# An antibody Fv at the surface of an Agrobacterium vitis carrier domain protein

The starting design is an antibody Fv that sits across a largely helical face of a carrier domain-containing protein from Agrobacterium vitis. Every structure and binding outcome described here is computed, not measured.

Target sequence: MTMCDEQAQAQAQAQAQAQALVRHLIAESTEGRVDGATIEDAQGLHEFGIDSLATVSLLVSLAEKTHVDLEDFLDDLETPRSVGELVSLAKTFMLSKPIDA

Starting design: VH: DVQLQESGPSLVKPSQTLSLTCSVTGDLKRYSLSSWIRKFPGNRLEYMGYVYGRDNAKYNPSLKSRISITRDTSKNQYYLDLNSVTTEDTATYYCANSSLEYWGQGTLVTVSA VL: DIVLTQSPATLSVTPGNSVSLSCRASQSVYTFFHWYQQKSHESPRLLIKAASESVSGIPSRFSGSGSGTDFTLSINSVETEDFGMYFCQQDFGFPKTFGGGTKLEIK

Co-folded model of the target and the binder:
Amino acid sequence: MTMCDEQAQAQAQAQAQAQALVRHLIAESTEGRVDGATIEDAQGLHEFGIDSLATVSLLVSLAEKTHVDLEDFLDDLETPRSVGELVSLAKTFMLSKPIDA
Amino acid sequence: DVQLQESGPSLVKPSQTLSLTCSVTGDLKRYSLSSWIRKFPGNRLEYMGYVYGRDNAKYNPSLKSRISITRDTSKNQYYLDLNSVTTEDTATYYCANSSLEYWGQGTLVTVSA
Amino acid sequence: DIVLTQSPATLSVTPGNSVSLSCRASQSVYTFFHWYQQKSHESPRLLIKAASESVSGIPSRFSGSGSGTDFTLSINSVETEDFGMYFCQQDFGFPKTFGGGTKLEIK
């Protein structure tokens, strides 16, 4: 009975936390010039000065904070170009449960 | 599985550079991070920073320009250099993986004249 | 830096009883928050990840709860092997930061 409710709640929580994390990381990359609360999903990462190499650094930071091994995703991963794509990726990382050692 | 082990001197004099090595065995992923953490007397833990790959490092601002974390690209080894140490740098130093799930055993470094 | 404040500093408990350890963050860390145990002369051991997620190999008597700024580690029916230091840790902000620790000692 509560299984579907629990999954929907987990998805909503992951979405909210992914948005918070991504906005925080982007704001951090601008050294505070941009307030994270003003960042919108439709914006391109280039609007914040984040090029392809800086995007890799963001992905590393994202993996570090979500405790995900990036190698598990590299074969299927296209480099995100928008805030929304990065949020979607962060949500995917948060819902992943890698096997413990 | 992953195993980490710190090595280096246990005693360093003030104003010298503290240099430690982290040796990693097991499955190390290409984008995995290696981190350094230290524990001061009195049980205070401080995250020092990480390195990803050869030249992507991020450091705790509290350490400013004193710290360098690097990797030997020919080995599974990571290095910590901490310049201009004082007695306040006396601590147990740990290396760890990116998620801080796997830690080395720790090595006590005493800074004393 | 995001400051984590643990309380109490020391907690004495008779084996078999249950305890709760508190950690408060100076700003929301959502669930980017973890609990560690450290016994004398050992490395930290991860107990709970992401505020409430179990970790393989950790006894089920350990559980975590909370989100945002207020977090609790619960130990049901404490065993003598549980004594030692307990640390909370956040990784929402950089640098990662740790709480000052709670010493759990057997009464």

Residues are numbered sequentially along each chain. Light-chain Tyr30, Phe32 and Phe92 cover a patch formed by target Gln17, Ala20, Leu21, His24 and Met94. Heavy-chain Leu33, Tyr50 and Tyr52 lie against the target helix bearing Val60 and Glu64. Salt bridges join heavy-chain Lys58 to target Glu28 and light-chain Lys96 to target Glu64.

Each candidate is built on the current lead and compared with it, beginning with this design.

## CDR-H2 and CDR-H1

It seems that heavy-chain Lys58Ser, placed in the starting design, is unfavorable to predicted binding. Serine is too short to stand in for the lysine and has no charge to offer target Glu28. No reliable pose emerges, so the lost salt bridge is only the likely cause. The lead keeps its lysine.

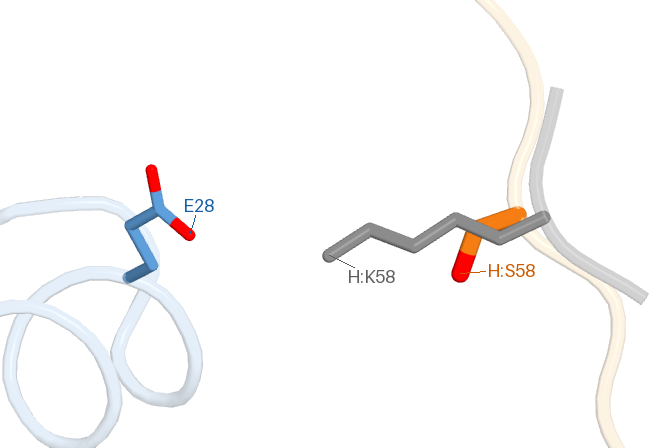
Heavy-chain Lys58Ser beside target Glu28, with the old side chain in gray, the new one in orange and the target in blue. Here and below, any dashes link polar atoms that lie close in one sampled model; the discussion ignores those that don't recur across predictions.

Versus the current lead, the heavy-chain Asn56Phe candidate is predicted to be a much stronger binder. The asparagine only grazes target Ser57, whereas the phenylalanine rests on target Val56 and Val60. These valines lie a helical turn apart, and covering their nonpolar surface probably accounts for the gain. This candidate becomes the lead.

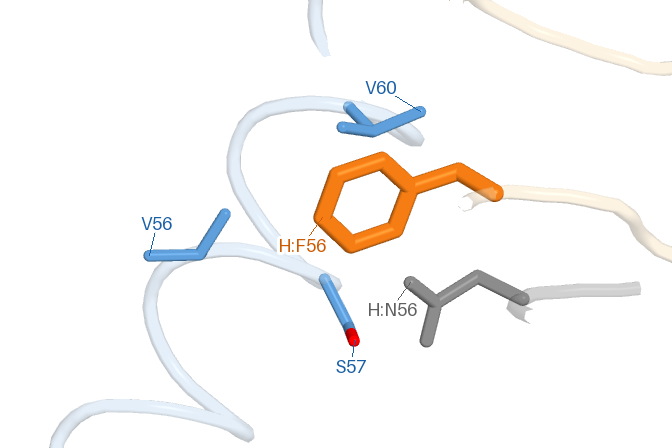
Heavy-chain Asn56Phe with target Val56, Ser57 and Val60.

Introduced into this binder, heavy-chain Arg30Pro is a roughly neutral change for computed binding. The arginine makes only glancing contact with target Ile99, and the proline finds no lasting partner, although heavy-chain Tyr31 now meets target Glu71. Little appears to be lost or gained, and the swap is not kept.

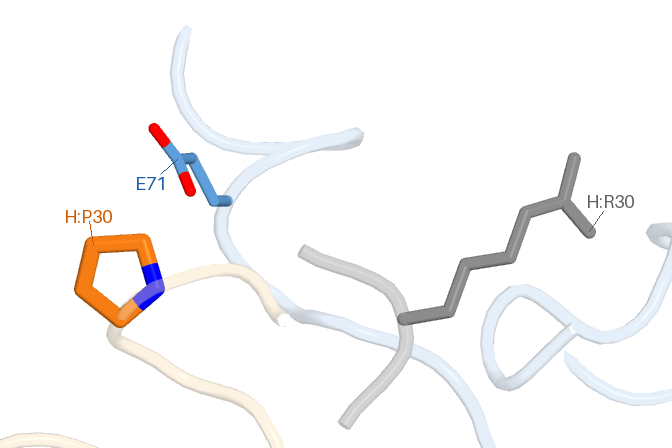
Heavy-chain Arg30Pro near target Glu71, with the old binder laid onto the new pose.

## The CDR3 loops

When introduced together, heavy-chain Ser99His and light-chain Phe92Pro are predicted to impair binding severely. In the lead, the serine lies against target His67. The phenylalanine covers target Ala20, Leu21 and His24, and its backbone hydrogen-bonds to target Lys65. Histidine adds bulk, while proline removes an aromatic ring and constrains the backbone. The candidate cannot be placed with confidence, and it does not separate the effects of its swaps. Both are dropped.

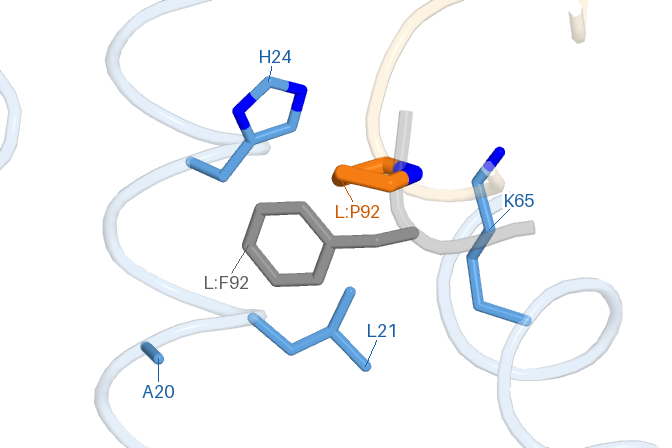
Light-chain Phe92Pro with target Ala20, Leu21, His24 and Lys65.

It seems that light-chain Phe92His, placed alone in the current lead, is highly unfavorable to modelled binding. Histidine keeps a flat ring but is smaller and more polar, which plausibly suits target Ala20 and Leu21 poorly. No dependable pose is available to check that reading, and the phenylalanine stays.

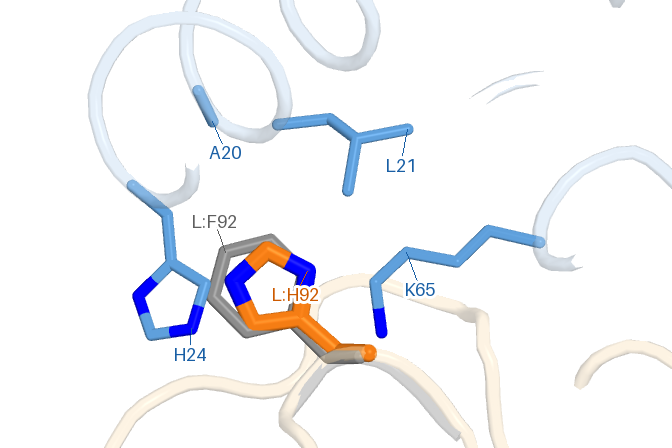
Light-chain Phe92His laid onto the earlier design's pose, with target Ala20, Leu21, His24 and Lys65.

Versus the current lead, the candidate with light-chain Phe92Leu and Gly93Asp is expected to be the weaker binder. Leucine retains the contact with target His24 and the backbone bond to target Lys65, but leaves target Ala20 and Leu21. Where the glycine hardly met the target, aspartate hydrogen-bonds to His24 but brings its negative charge close to target Glu28.

Hydrogen bonds also change elsewhere, and light-chain Asp91 ends up near the similarly charged target Glu64. Reduced packing and charge repulsion could both contribute. Neither swap is kept.

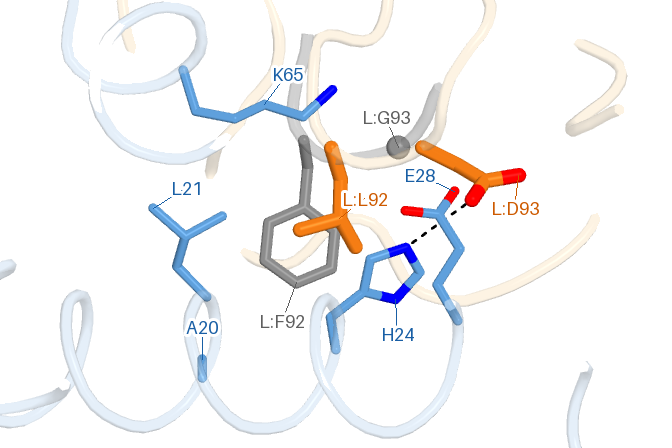
Light-chain Phe92Leu and Gly93Asp with target Ala20, Leu21, His24, Glu28 and Lys65.

Introduced into the lead, light-chain Lys96Tyr is a setback for predicted binding. The salt bridge to target Glu64 gives way to a hydrogen bond and packing against the same residue. Heavy-chain Tyr52 and Ser99 pick up contacts too, but these apparently do not make up for the lost charge pairing. The lysine is retained.

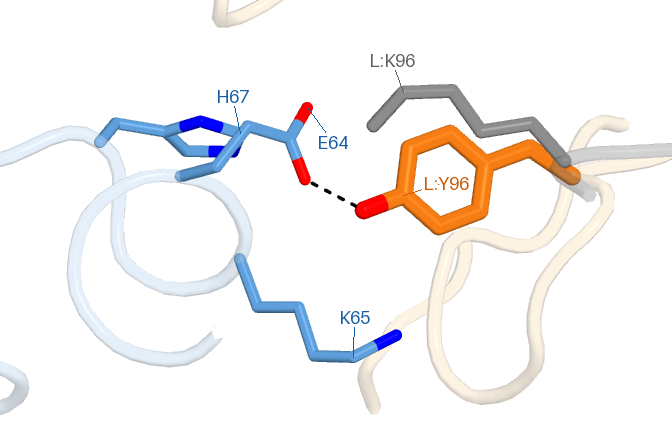
Light-chain Lys96Tyr with target Glu64, Lys65 and His67.

## Across the heavy-chain loops

When introduced into this binder, heavy-chain Tyr52Leu sharply impairs computed binding. The tyrosine lies against target Val60 and Leu70 and hydrogen-bonds to the backbone of Leu70. Leucine lacks both its reach and its hydroxyl. Either loss could matter, though the candidate gives no trustworthy pose, and the lead is unchanged.

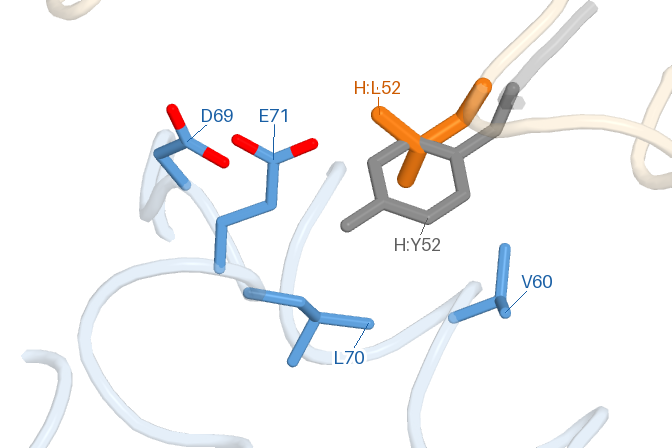
Heavy-chain Tyr52Leu with target Val60, Asp69, Leu70 and Glu71.

It seems that heavy-chain Ser32Asp, placed in the current lead, is of little consequence for predicted binding. The serine only brushes target Asp69, and the aspartate makes no persistent contact, which may be why its charge is tolerated. Light-chain Phe32 loses its packing against target Gln17 at no evident cost. The swap is not carried forward.

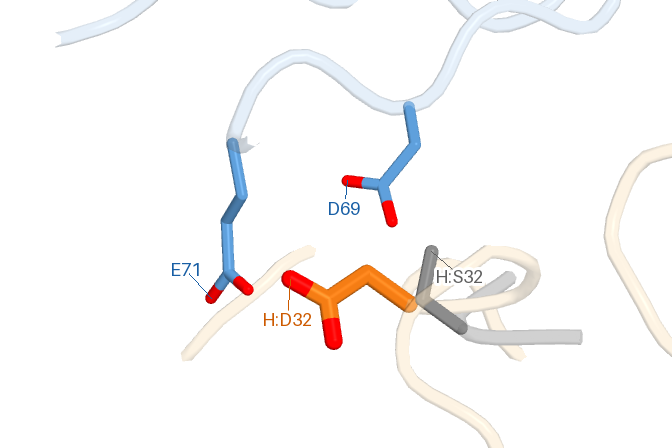
Heavy-chain Ser32Asp with target Asp69 and Glu71.

Versus the current lead, the heavy-chain Lys58Val candidate is modelled as a far weaker binder. The salt bridge to target Glu28 disappears, and valine offers no stable contact in its place. With both serine and valine faring worse here, the position appears to need a long, positively charged side chain. The lysine stays.

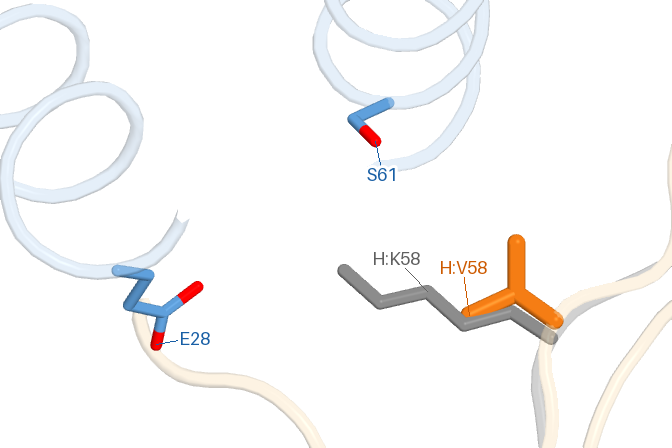
Heavy-chain Lys58Val with target Glu28 and Ser61.

Introduced into this binder, heavy-chain Ser98Gly is an improvement for predicted binding. The serine skims target Glu64 and His67, and the glycine skims only Glu64, so the local contacts do not explain the result. Removing the side chain may let the interface settle, since heavy-chain Phe56 now reaches target Leu53 and light-chain Lys96 lies against target Glu64. This candidate becomes the lead.

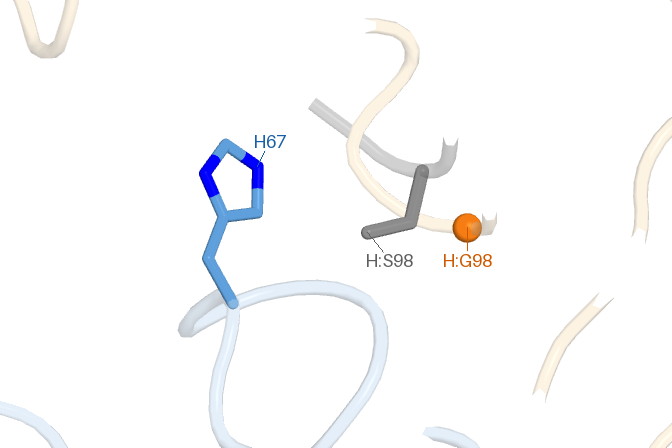
Heavy-chain Ser98Gly beside target His67.

## The CDR1 loops and their neighbors

When introduced into the new lead, light-chain Phe32Tyr is expected to impair binding greatly. The phenylalanine nestles among target Gln17, Leu21 and Met94. Tyrosine adds just a hydroxyl, but a buried hydroxyl needs both room and a hydrogen-bond partner, and this partly nonpolar site may not provide them. Without a reliable pose, that remains an inference. The swap is dropped.

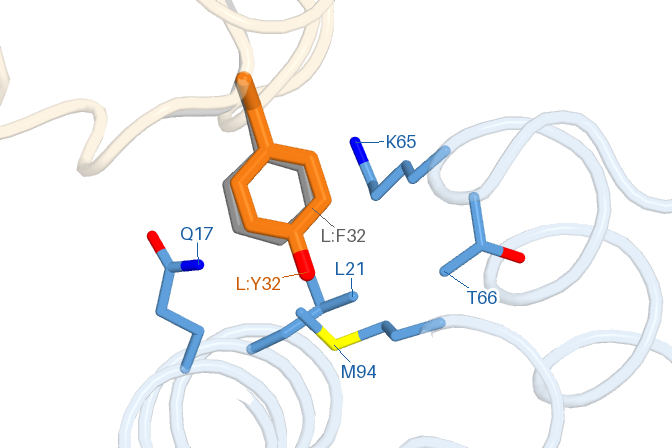
Light-chain Phe32Tyr laid onto the earlier design's pose, with target Gln17, Leu21, Lys65, Thr66 and Met94.

It seems that heavy-chain Arg30Ile and Leu33Phe, placed together in the current lead, are favorable to computed binding. In that lead, the arginine lies against target Ile99 and Asp100 and hydrogen-bonds to the Ile99 backbone, whereas isoleucine scarcely reaches either. The leucine meets only target Glu64, while phenylalanine spreads across target Val60, Ala63 and Glu64.

Heavy-chain Lys29 also gains a salt bridge to target Asp69, and heavy-chain Tyr52 a hydrogen bond to it, although some packing is lost elsewhere. Broader coverage of the helix is a plausible reason for the gain, but neither swap is tested alone. Both enter the lead.

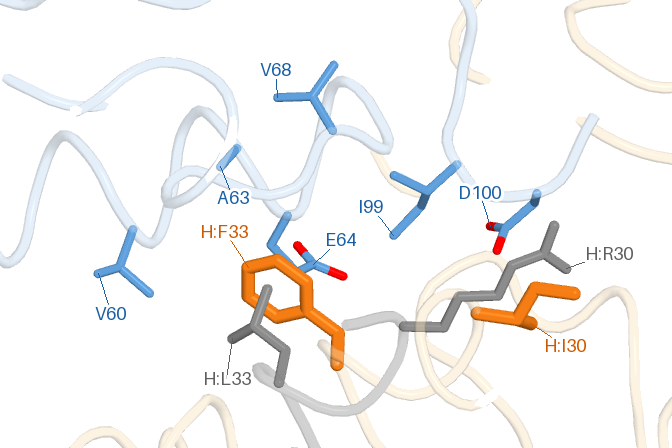
Heavy-chain Leu33Phe and Arg30Ile with target Val60, Ala63, Glu64, Val68, Ile99 and Asp100.

Versus the current lead, the heavy-chain Phe33Lys candidate is predicted to bind far more weakly. Lysine lies along target Val60, Ser61 and Glu64 and makes a backbone hydrogen bond to Glu64, but it forms no salt bridge and leaves target Ala63. The pose shifts, heavy-chain Lys29 trades a salt bridge with target Asp72 for one with Glu71, and heavy-chain Ser32 loses a hydrogen bond to target Asp69. A flexible, charged side chain seems a poor substitute for the ring, even beside a glutamate. The phenylalanine stays.

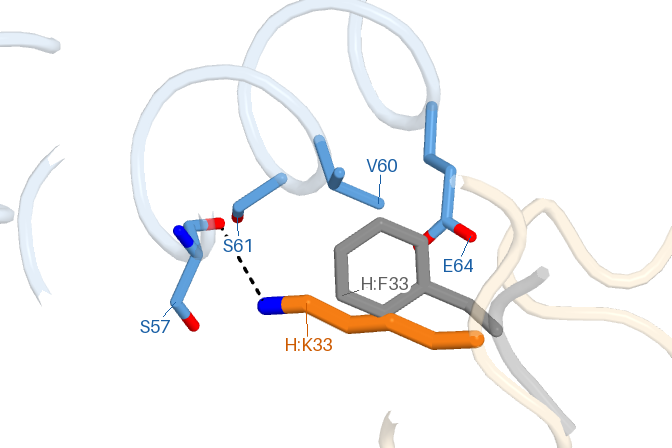
Heavy-chain Phe33Lys with target Ser57, Val60, Ser61 and Glu64, the old binder laid onto the new pose.

Introduced together, heavy-chain Tyr50Phe and light-chain Phe94Tyr are about neutral for modelled binding. The new phenylalanine keeps the contact with target Glu64 and adds target Val60, suggesting that the hydroxyl it replaces is dispensable. Light-chain position 94 goes from grazing target Glu28 and Lys65 to making a backbone hydrogen bond to Glu28, while heavy-chain Lys29 slips off target Ile99. The lead stays as it is.

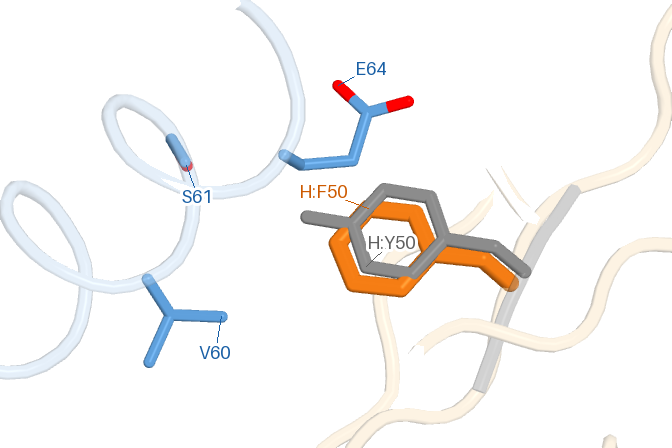
Heavy-chain Tyr50Phe with target Val60, Ser61 and Glu64.

When introduced into this binder, heavy-chain Phe33Ile impairs predicted binding. Like the original leucine, isoleucine meets only target Glu64, giving up target Val60 and Ala63. Heavy-chain Tyr50 picks up Val60, while light-chain Phe32 loses its packing against target Gln17. Nonpolar character alone appears insufficient without the breadth of the ring, and the swap is not kept.

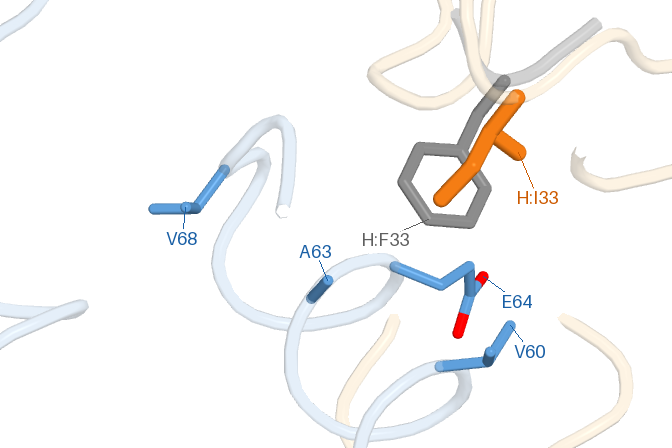
Heavy-chain Phe33Ile with target Val60, Ala63, Glu64 and Val68.

## The whole interface

The best design overall carries heavy-chain Arg30Ile, Leu33Phe, Asn56Phe and Ser98Gly, with the light chain unchanged. It is predicted to bind far better than the starting design, and its interface is modelled with confidence.

Final design: VH: DVQLQESGPSLVKPSQTLSLTCSVTGDLKIYSFSSWIRKFPGNRLEYMGYVYGRDFAKYNPSLKSRISITRDTSKNQYYLDLNSVTTEDTATYYCANGSLEYWGQGTLVTVSA VL: DIVLTQSPATLSVTPGNSVSLSCRASQSVYTFFHWYQQKSHESPRLLIKAASESVSGIPSRFSGSGSGTDFTLSINSVETEDFGMYFCQQDFGFPKTFGGGTKLEIK

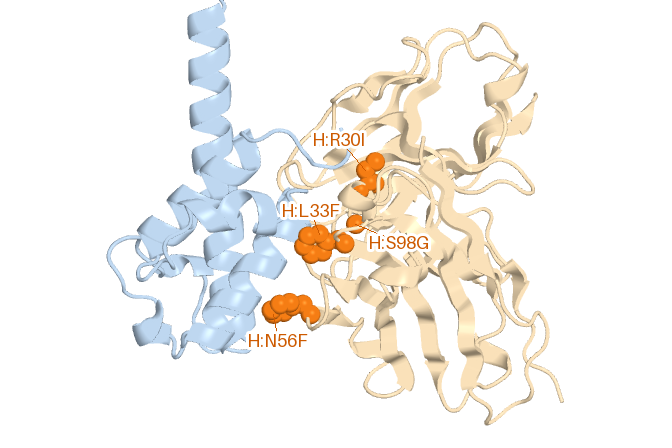
The final complex, with the target in pale blue, the binder in pale orange and the side chains that differ from the start as orange spheres.

The predictions favor aromatic coverage of two target patches. Along the target helix from Val56 to Glu64, they favor phenylalanine at heavy-chain positions 33 and 56, with heavy-chain Tyr52 reaching on to target Asp69 and Leu70. Around target Leu21, they favor phenylalanine at light-chain positions 32 and 92. They also favor lysines at heavy-chain position 58 and light-chain position 96, paired with target Glu28 and Glu64 respectively, and glycine over serine at heavy-chain position 98.

Heavy-chain positions 30, 32 and 50 and light-chain position 94 appear more tolerant, at least of the swaps tried. The changes to avoid, by these predictions, are shrinking the key rings, making the key phenylalanines more polar, and removing the positive charges that face the target's glutamates.